# A nanobody against a Rhizobium/Agrobacterium cupin

The nanobody (VHH) covers a patch of β-strands and adjoining loops on a cupin from the Rhizobium/Agrobacterium group. This surface mixes valines, leucines and prolines with polar and acidic side chains. All structures and binding outcomes here come from computation, not measurement.

Target sequence: MSLLRISTIVALCVAAQLAHPFAASGGELEDVVTVFEHELPNSPGKKLVALVVNYGPGGKSDAHTHAKSAFVYARVLSGSIRSKVNDEDEKVYKVGEQFFELPGSKHEVSENASSTEPASLLAVFIVETGDEPLTSAEK

Starting nanobody: QVQLQESGGGLVQAGGSLRLSCAASGNFFSLLAMGWYRQAPGKEREFVAAIFSRGTTFYADSVKGRFTISRDNAKNTVYLQMNSLKPEDTAVYYCASIAFGYWGQGTQVTVSS

Here is the predicted structure of the unmutated complex.
Amino acid sequence: MSLLRISTIVALCVAAQLAHPFAASGGELEDVVTVFEHELPNSPGKKLVALVVNYGPGGKSDAHTHAKSAFVYARVLSGSIRSKVNDEDEKVYKVGEQFFELPGSKHEVSENASSTEPASLLAVFIVETGDEPLTSAEK
Amino acid sequence: QVQLQESGGGLVQAGGSLRLSCAASGNFFSLLAMGWYRQAPGKEREFVAAIFSRGTTFYADSVKGRFTISRDNAKNTVYLQMNSLKPEDTAVYYCASIAFGYWGQGTQVTVSS
Repeated sequence: MSLLRISTIVALCVAAQLAHPFAASGGELEDVVTVFEHELPNSPGKKLVALVVNYGPGGKSDAHTHAKSAFVYARVLSGSIRSKVNDEDEKVYKVGEQFFELPGSKHEVSENASSTEPASLLAVFIVETGDEPLTSAEK
Repeated sequence: QVQLQESGGGLVQAGGSLRLSCAASGNFFSLLAMGWYRQAPGKEREFVAAIFSRGTTFYADSVKGRFTISRDNAKNTVYLQMNSLKPEDTAVYYCASIAFGYWGQGTQVTVSS
């Protein structure tokens, strides 16, 4: 019961915070929203964070890295996503397809594969509590 | 479960305006990216406009400058203001939860010449 109140408060605060911390993720054609976050009681010191990344037509994220401890699982919710992690070949993922990123991976390409349709991606992070920011622009 | 109900369609003369509404219910997650699609008889459903929860908007080239999408998050309602309507805009308009591919039942817009 008290967890539902905490989740509601976090959702409101997270929405405001997501608007600011993730503004570097490709500007007006991309929107990144935290939709779930919870500590992992069976893995003390770690948390799960679920993000939804929405792309307008032709939208892209800049090349980026994730927090050092972050394992990322990603699944396409709608549309098509073009993704390249580390030195692997770039691939287009369709609805229901998935990929993952080991800790320390560099996400070179993440973008909507369509210039005419929007796309959406679920990204689930397992990460050490306090290992922030979850995503940093590559320099 | 996401439920989407469109309203505001009808018959209008070319050059006229209509405002569509979409009443949405569902969890916060499924309403993050909302939009409008349309389907004319014998054609594929096509993207019209999208709006994200933070207010960012996107438009198909064919409607840019004539249509405006907006949302009222307090009411879980998405709007499509359609100005300078053309006969080519005649279609069934569907409200959509874009991330999860849910559509409403649609509302007919007919633009007479």

Numbering runs sequentially along each chain and follows no antibody scheme. At the start, the binder's CDR1 lies over target Val33, Val35, Val52 and Asn54, its CDR2 meets the target around Asp31 and Pro57, and its CDR3 reaches target Leu77, Ser78 and Pro118. Each design is made from, and compared with, the parent sequence, meaning the best design so far.

## The CDR2 contacts and the neighbouring loops

F52R replaces binder Phe52, which rests against target Asp31, Asn54 and Tyr55. The result is a large predicted loss. No reliable binding pose emerges. Although arginine could in principle pair with target Asp31, the site seems to need the flat, nonpolar ring more than a complementary charge.

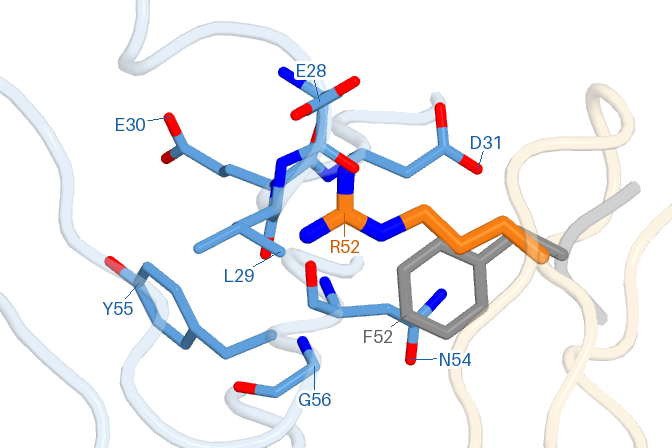
F52R laid onto the parent pose near target Asp31, Asn54 and Tyr55, with the old side chain gray, the new one orange and target residues blue. Throughout, dashed lines are the polar contacts of just the one model drawn; the text goes by what most predictions agree on, which may be fewer bonds.

R54G+A99F changes binder Arg54, which forms a salt bridge with target Asp31, and binder Ala99, which only grazes target Asn54, Leu77, Ser78 and Ser120. The modelled interface deteriorates sharply, and the nanobody cannot be placed with confidence. The missing charge pair, crowding by the new ring, or both could be responsible.

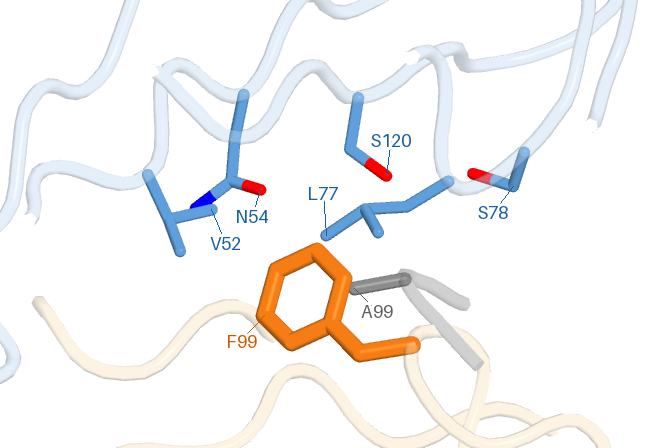
A99F beside target Asn54, Leu77, Ser78 and Ser120.

F28L alters binder Phe28 in CDR1, which touches target Val33. The mutation is predicted to be neutral, and the parent sequence stays as it is. Leucine finds no consistent partner, suggesting that the original contact contributes little.

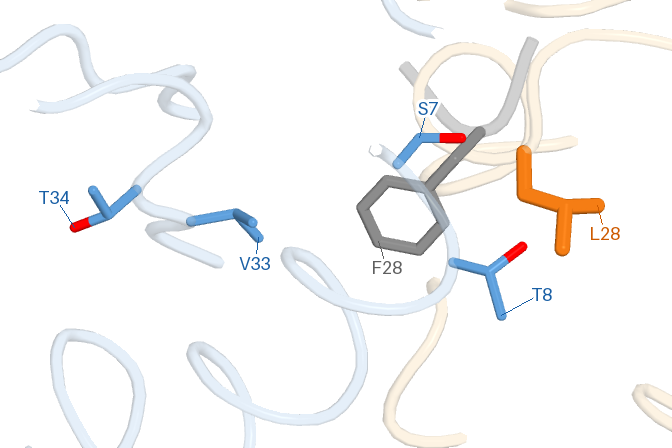
F28L near target Val33 and Thr34.

F52H+F58S changes binder Phe52, against target Asp31, Asn54 and Tyr55, along with binder Phe58, which covers target Glu28, Leu29, Gly56 and Pro57. The modelled interaction gets much weaker, with no dependable pose. Making both positions polar probably gives up hydrophobic burial, though their shares cannot be separated.

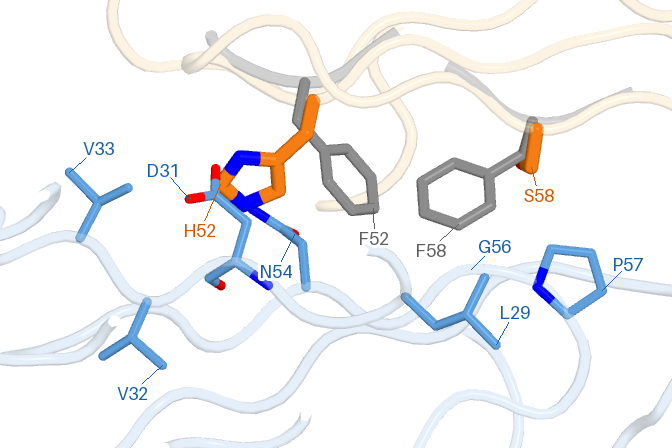
F52H+F58S laid onto the parent pose, with target Leu29, Asp31, Asn54 and Pro57.

## Around target Ser78 and Asn54

I98Q replaces binder Ile98 in CDR3, which contacts target Pro118 and makes a backbone hydrogen bond to target Ser78. It is predicted to be beneficial and joins the parent sequence. Binder Gln98 now lies against target Ser78, and the pose shifts. Binder Leu31 takes over from Leu32 on target Val33, binder Phe52 gains target Leu29 and Glu30, and binder Phe29 leaves target Val35. The gain may reflect this reseating as much as the match of a polar amide with serine.

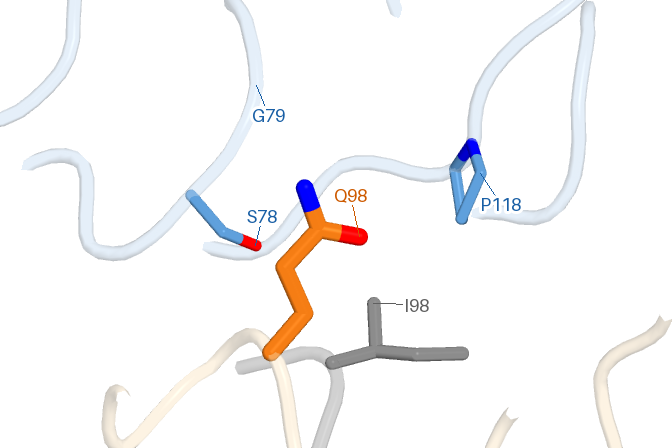
I98Q with target Ser78, Gly79 and Pro118.

L31W+A99T enlarges binder Leu31, on target Val33, and binder Ala99, now on target Leu77. The pair brings a predicted loss. Binder Trp31 spans target Val33 and Val35, while binder Thr99 hydrogen-bonds to target Asn54. These plausible contacts do not explain the decline.

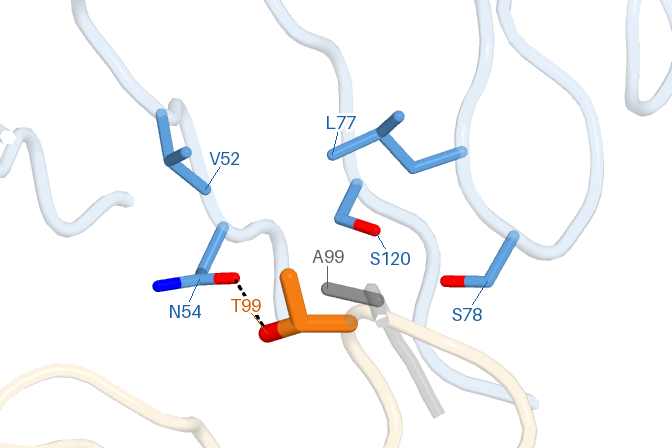
A99T among target Val52, Asn54, Leu77 and Ser120.

F52K returns to binder Phe52, whose partners are now target Leu29, Glu30, Asp31, Asn54 and Tyr55. Lysine is predicted to be strongly deleterious and yields no credible pose. Even beside acidic residues, a flexible cation appears unable to stand in for the ring.

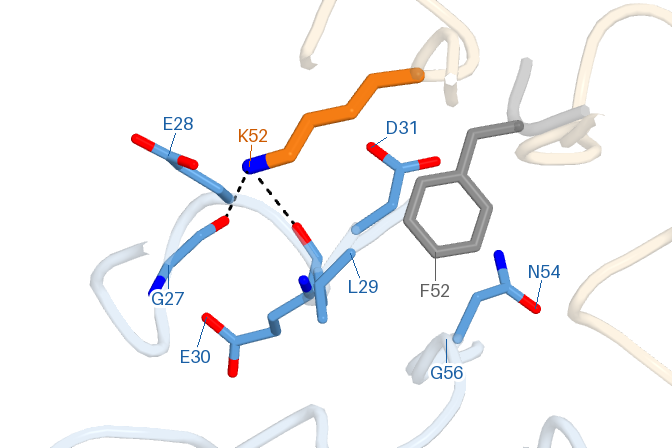
F52K near target Leu29, Glu30, Asp31 and Asn54.

A33L lengthens binder Ala33, a CDR1 residue touching target Asn54. The modelled interface improves, and A33L is carried forward with I98Q. Leucine keeps the same partner, so it probably fills space that the alanine methyl leaves empty.

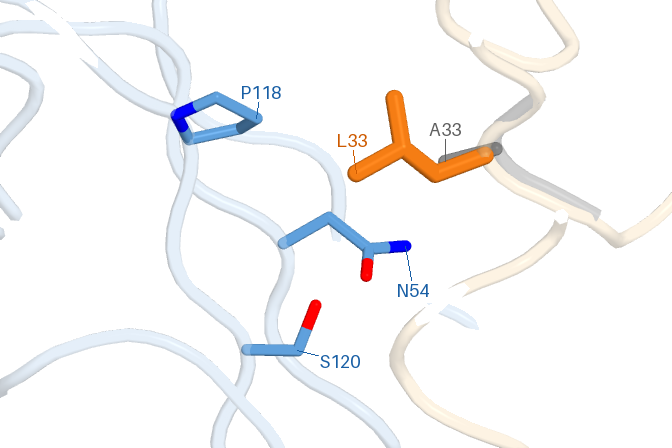
A33L with target Asn54, Pro118 and Ser120, the old binder laid onto the new pose.

## CDR2 on the acidic stretch and the Pro57 loop

F52R is now made in the updated parent sequence, where binder Phe52 still meets target Leu29, Glu30, Asp31, Asn54 and Tyr55. Again the modelled interaction gets far weaker, and no trustworthy pose is found. The mutations elsewhere apparently leave the need for this ring intact.

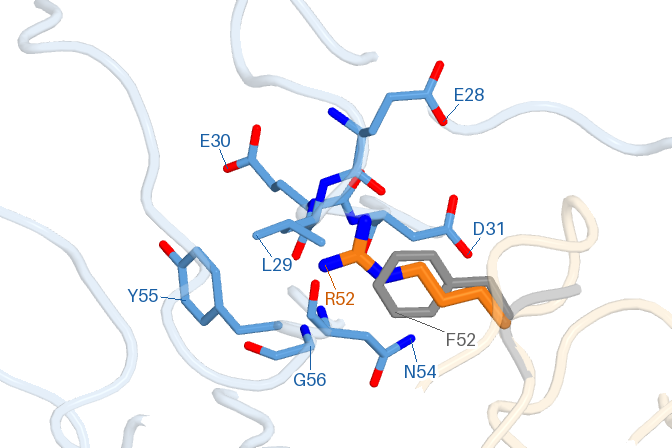
F52R laid onto the parent pose, beside target Glu30, Asp31, Asn54 and Tyr55.

F58L puts an aliphatic side chain in place of binder Phe58, which lies over target Leu29, Gly56 and Pro57. A large predicted loss follows, leaving the placement uncertain. Hydrophobicity alone seems insufficient: a flat ring can stack on glycine backbone and proline in a way that branched leucine cannot.

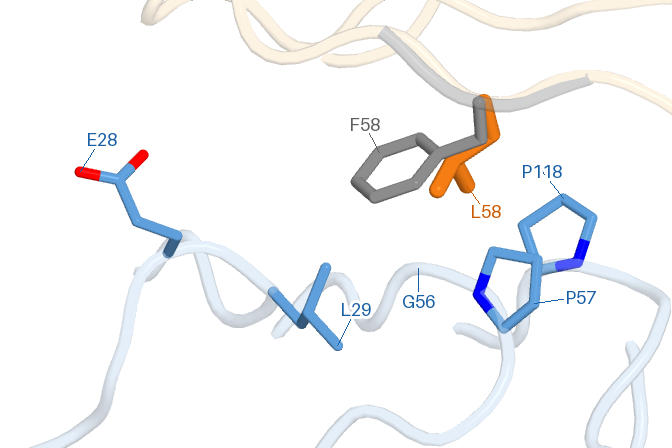
F58L laid onto the parent pose, with target Leu29, Gly56 and Pro57.

F52H+R54G changes binder Phe52, between target Leu29–Asp31 and Asn54–Tyr55, and binder Arg54. The arginine pairs with target Asp31 and hydrogen-bonds to the backbone of target Gly27, Glu28 and Glu30. The combination is predicted to be highly deleterious, with no convincing pose. Histidine is smaller and more polar than phenylalanine, and glycine has no side chain to make those bonds, so either mutation could account for it.

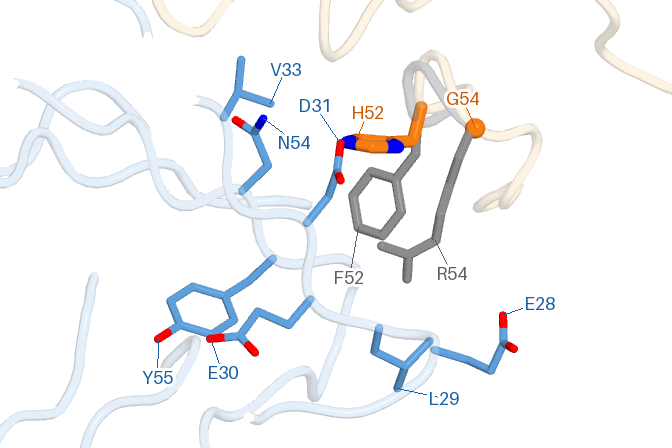
F52H+R54G laid onto the parent pose, near target Glu28, Glu30, Asp31 and Asn54.

## CDR1 on the target's strands

L33Y gives an aromatic side chain to binder position 33, where leucine contacts target Asn54. The modelled interface deteriorates markedly. Tyrosine keeps that partner and also reaches target Pro118, so the contacts alone offer no explanation. Its length, or a hydroxyl buried without a partner, may be the cost.

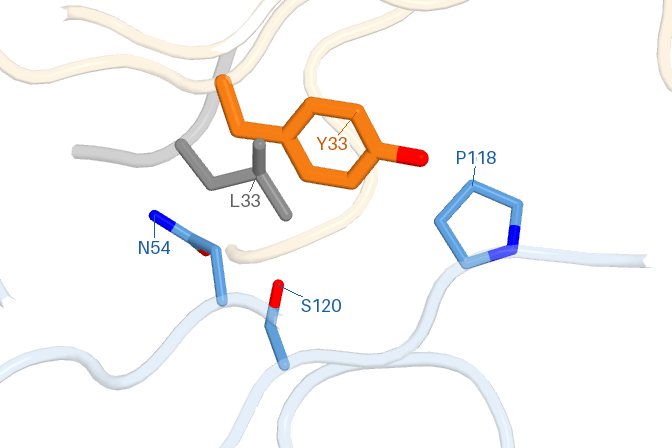
L33Y beside target Asn54, Pro118 and Ser120.

L32N+L33F changes binder Leu32, which has no persistent target contact, and binder Leu33, on target Asn54. The modelled interaction gets stronger, and both mutations enter the parent sequence. Binder Asn32 hydrogen-bonds to target Asp31 and touches target Val33, while binder Phe33 meets target Asn54, Tyr55 and Pro118. As the pose moves, binder Phe29 regains target Val35, and binder Leu31, Phe52 and Ser53 lose their contacts with target Val33, Tyr55 and Asp31, respectively.

Phenylalanine may fill the space without the burden of tyrosine's hydroxyl, but the new hydrogen bond could equally drive the gain. Neither mutation is tested alone.

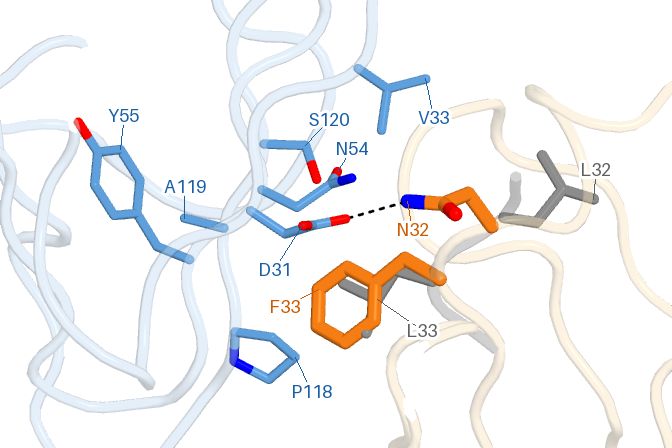
L32N+L33F with target Asp31, Val33, Asn54, Tyr55 and Pro118, the old binder laid onto the new pose.

## Across the three binding loops

F58W enlarges the ring of binder Phe58, still over target Leu29, Gly56 and Pro57. The predicted loss is large, and the nanobody has no well-defined pose. Taken with the leucine result, this suggests a site that selects for the size and shape of a phenyl ring.

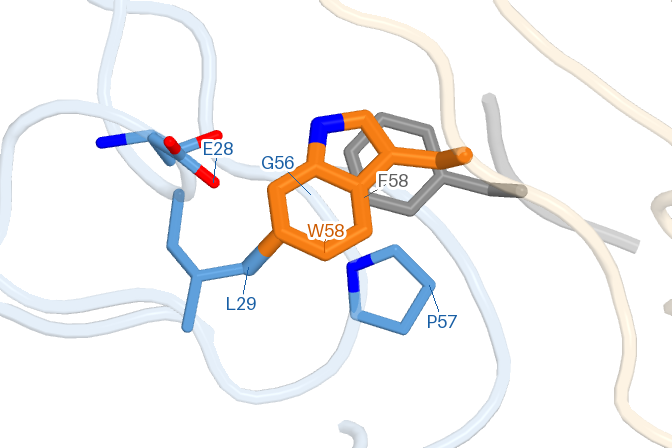
F58W near target Glu28, Leu29, Gly56 and Pro57.

R54K+A99K places lysine at two binder positions. Binder Arg54 holds target Asp31 and the backbone of target Glu28 and Glu30, while binder Ala99 lightly brushes target Val52, Asn54, Leu77, Ser78 and Ser120. The pair is predicted to be severely deleterious and gives no reliable pose. Lysine keeps arginine's charge but lacks its planar array of hydrogen-bond donors, and it may also be too long for the alanine's place. Either could matter.

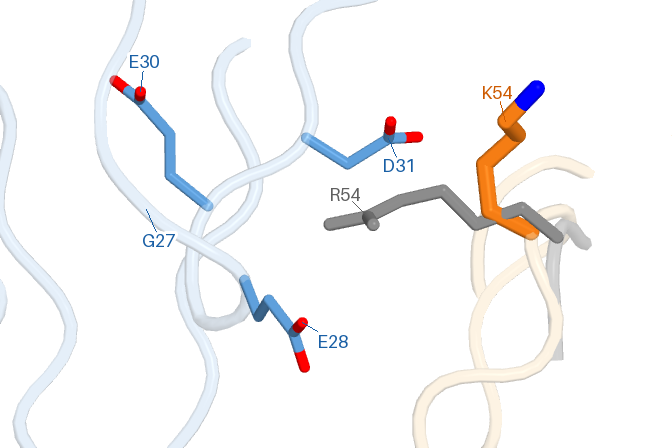
R54K laid onto the parent pose, with target Gly27, Glu28, Glu30 and Asp31.

F28W+N32G alters binder Phe28, now against target Gln17, and binder Asn32, which engages target Asp31 and Val33. The modelled interaction becomes much weaker. Binder Trp28 only skims target Val35, and binder Gly32 makes no lasting contact. In the shifted pose, binder Phe33 loses target Tyr55, while binder Arg54 gains a hydrogen bond to the backbone of target Gly27. The neutral F28L result points toward N32G as the cause, but it involves a different side chain and an earlier pose, so the inference is tentative.

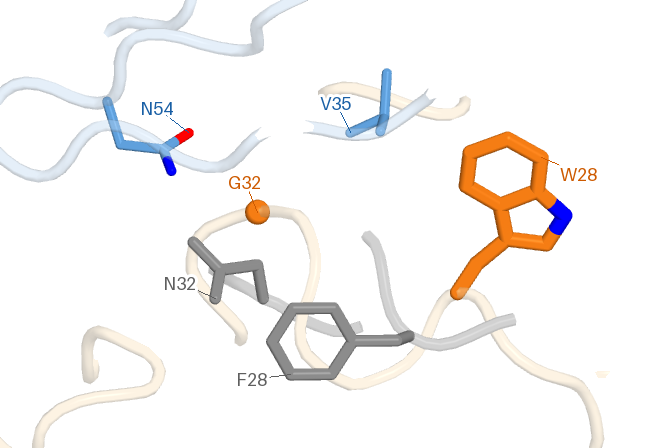
F28W+N32G near target Val35 and Asn54, the old binder laid onto the new pose.

## The whole interface

The best design carries L32N+L33F+I98Q. It shows a large predicted gain over the start, and its interface is modelled with moderate confidence.

Final sequence: QVQLQESGGGLVQAGGSLRLSCAASGNFFSLNFMGWYRQAPGKEREFVAAIFSRGTTFYADSVKGRFTISRDNAKNTVYLQMNSLKPEDTAVYYCASQAFGYWGQGTQVTVSS

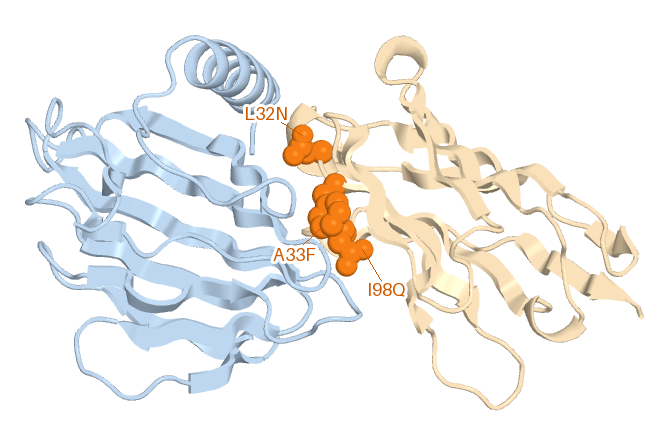
The final complex, with the target pale blue, the binder pale orange and side chains that differ from the start as orange spheres.

The predictions favor a binder anchored by phenylalanines in CDR2: Phe52 against target Leu29–Asp31 and Asn54, and Phe58 over target Leu29, Gly56 and Pro57. Arginine or lysine at binder position 52 and leucine or tryptophan at 58 each bring large predicted losses. Positive charge appears better placed at binder Arg54, which engages target Asp31 and nearby backbone, although it is only ever mutated alongside another residue.

In CDR1, the predictions favor a nonpolar side chain larger than alanine at binder position 33, facing target Asn54. This can be leucine or, better, phenylalanine together with binder Asn32 bonding to target Asp31, while tyrosine at 33 is disfavored. In CDR3 they prefer glutamine to isoleucine at 98, near target Ser78. Keeping binder Ala99 small is the cautious choice, since every design that enlarges it shows a predicted loss, though always with a second mutation present.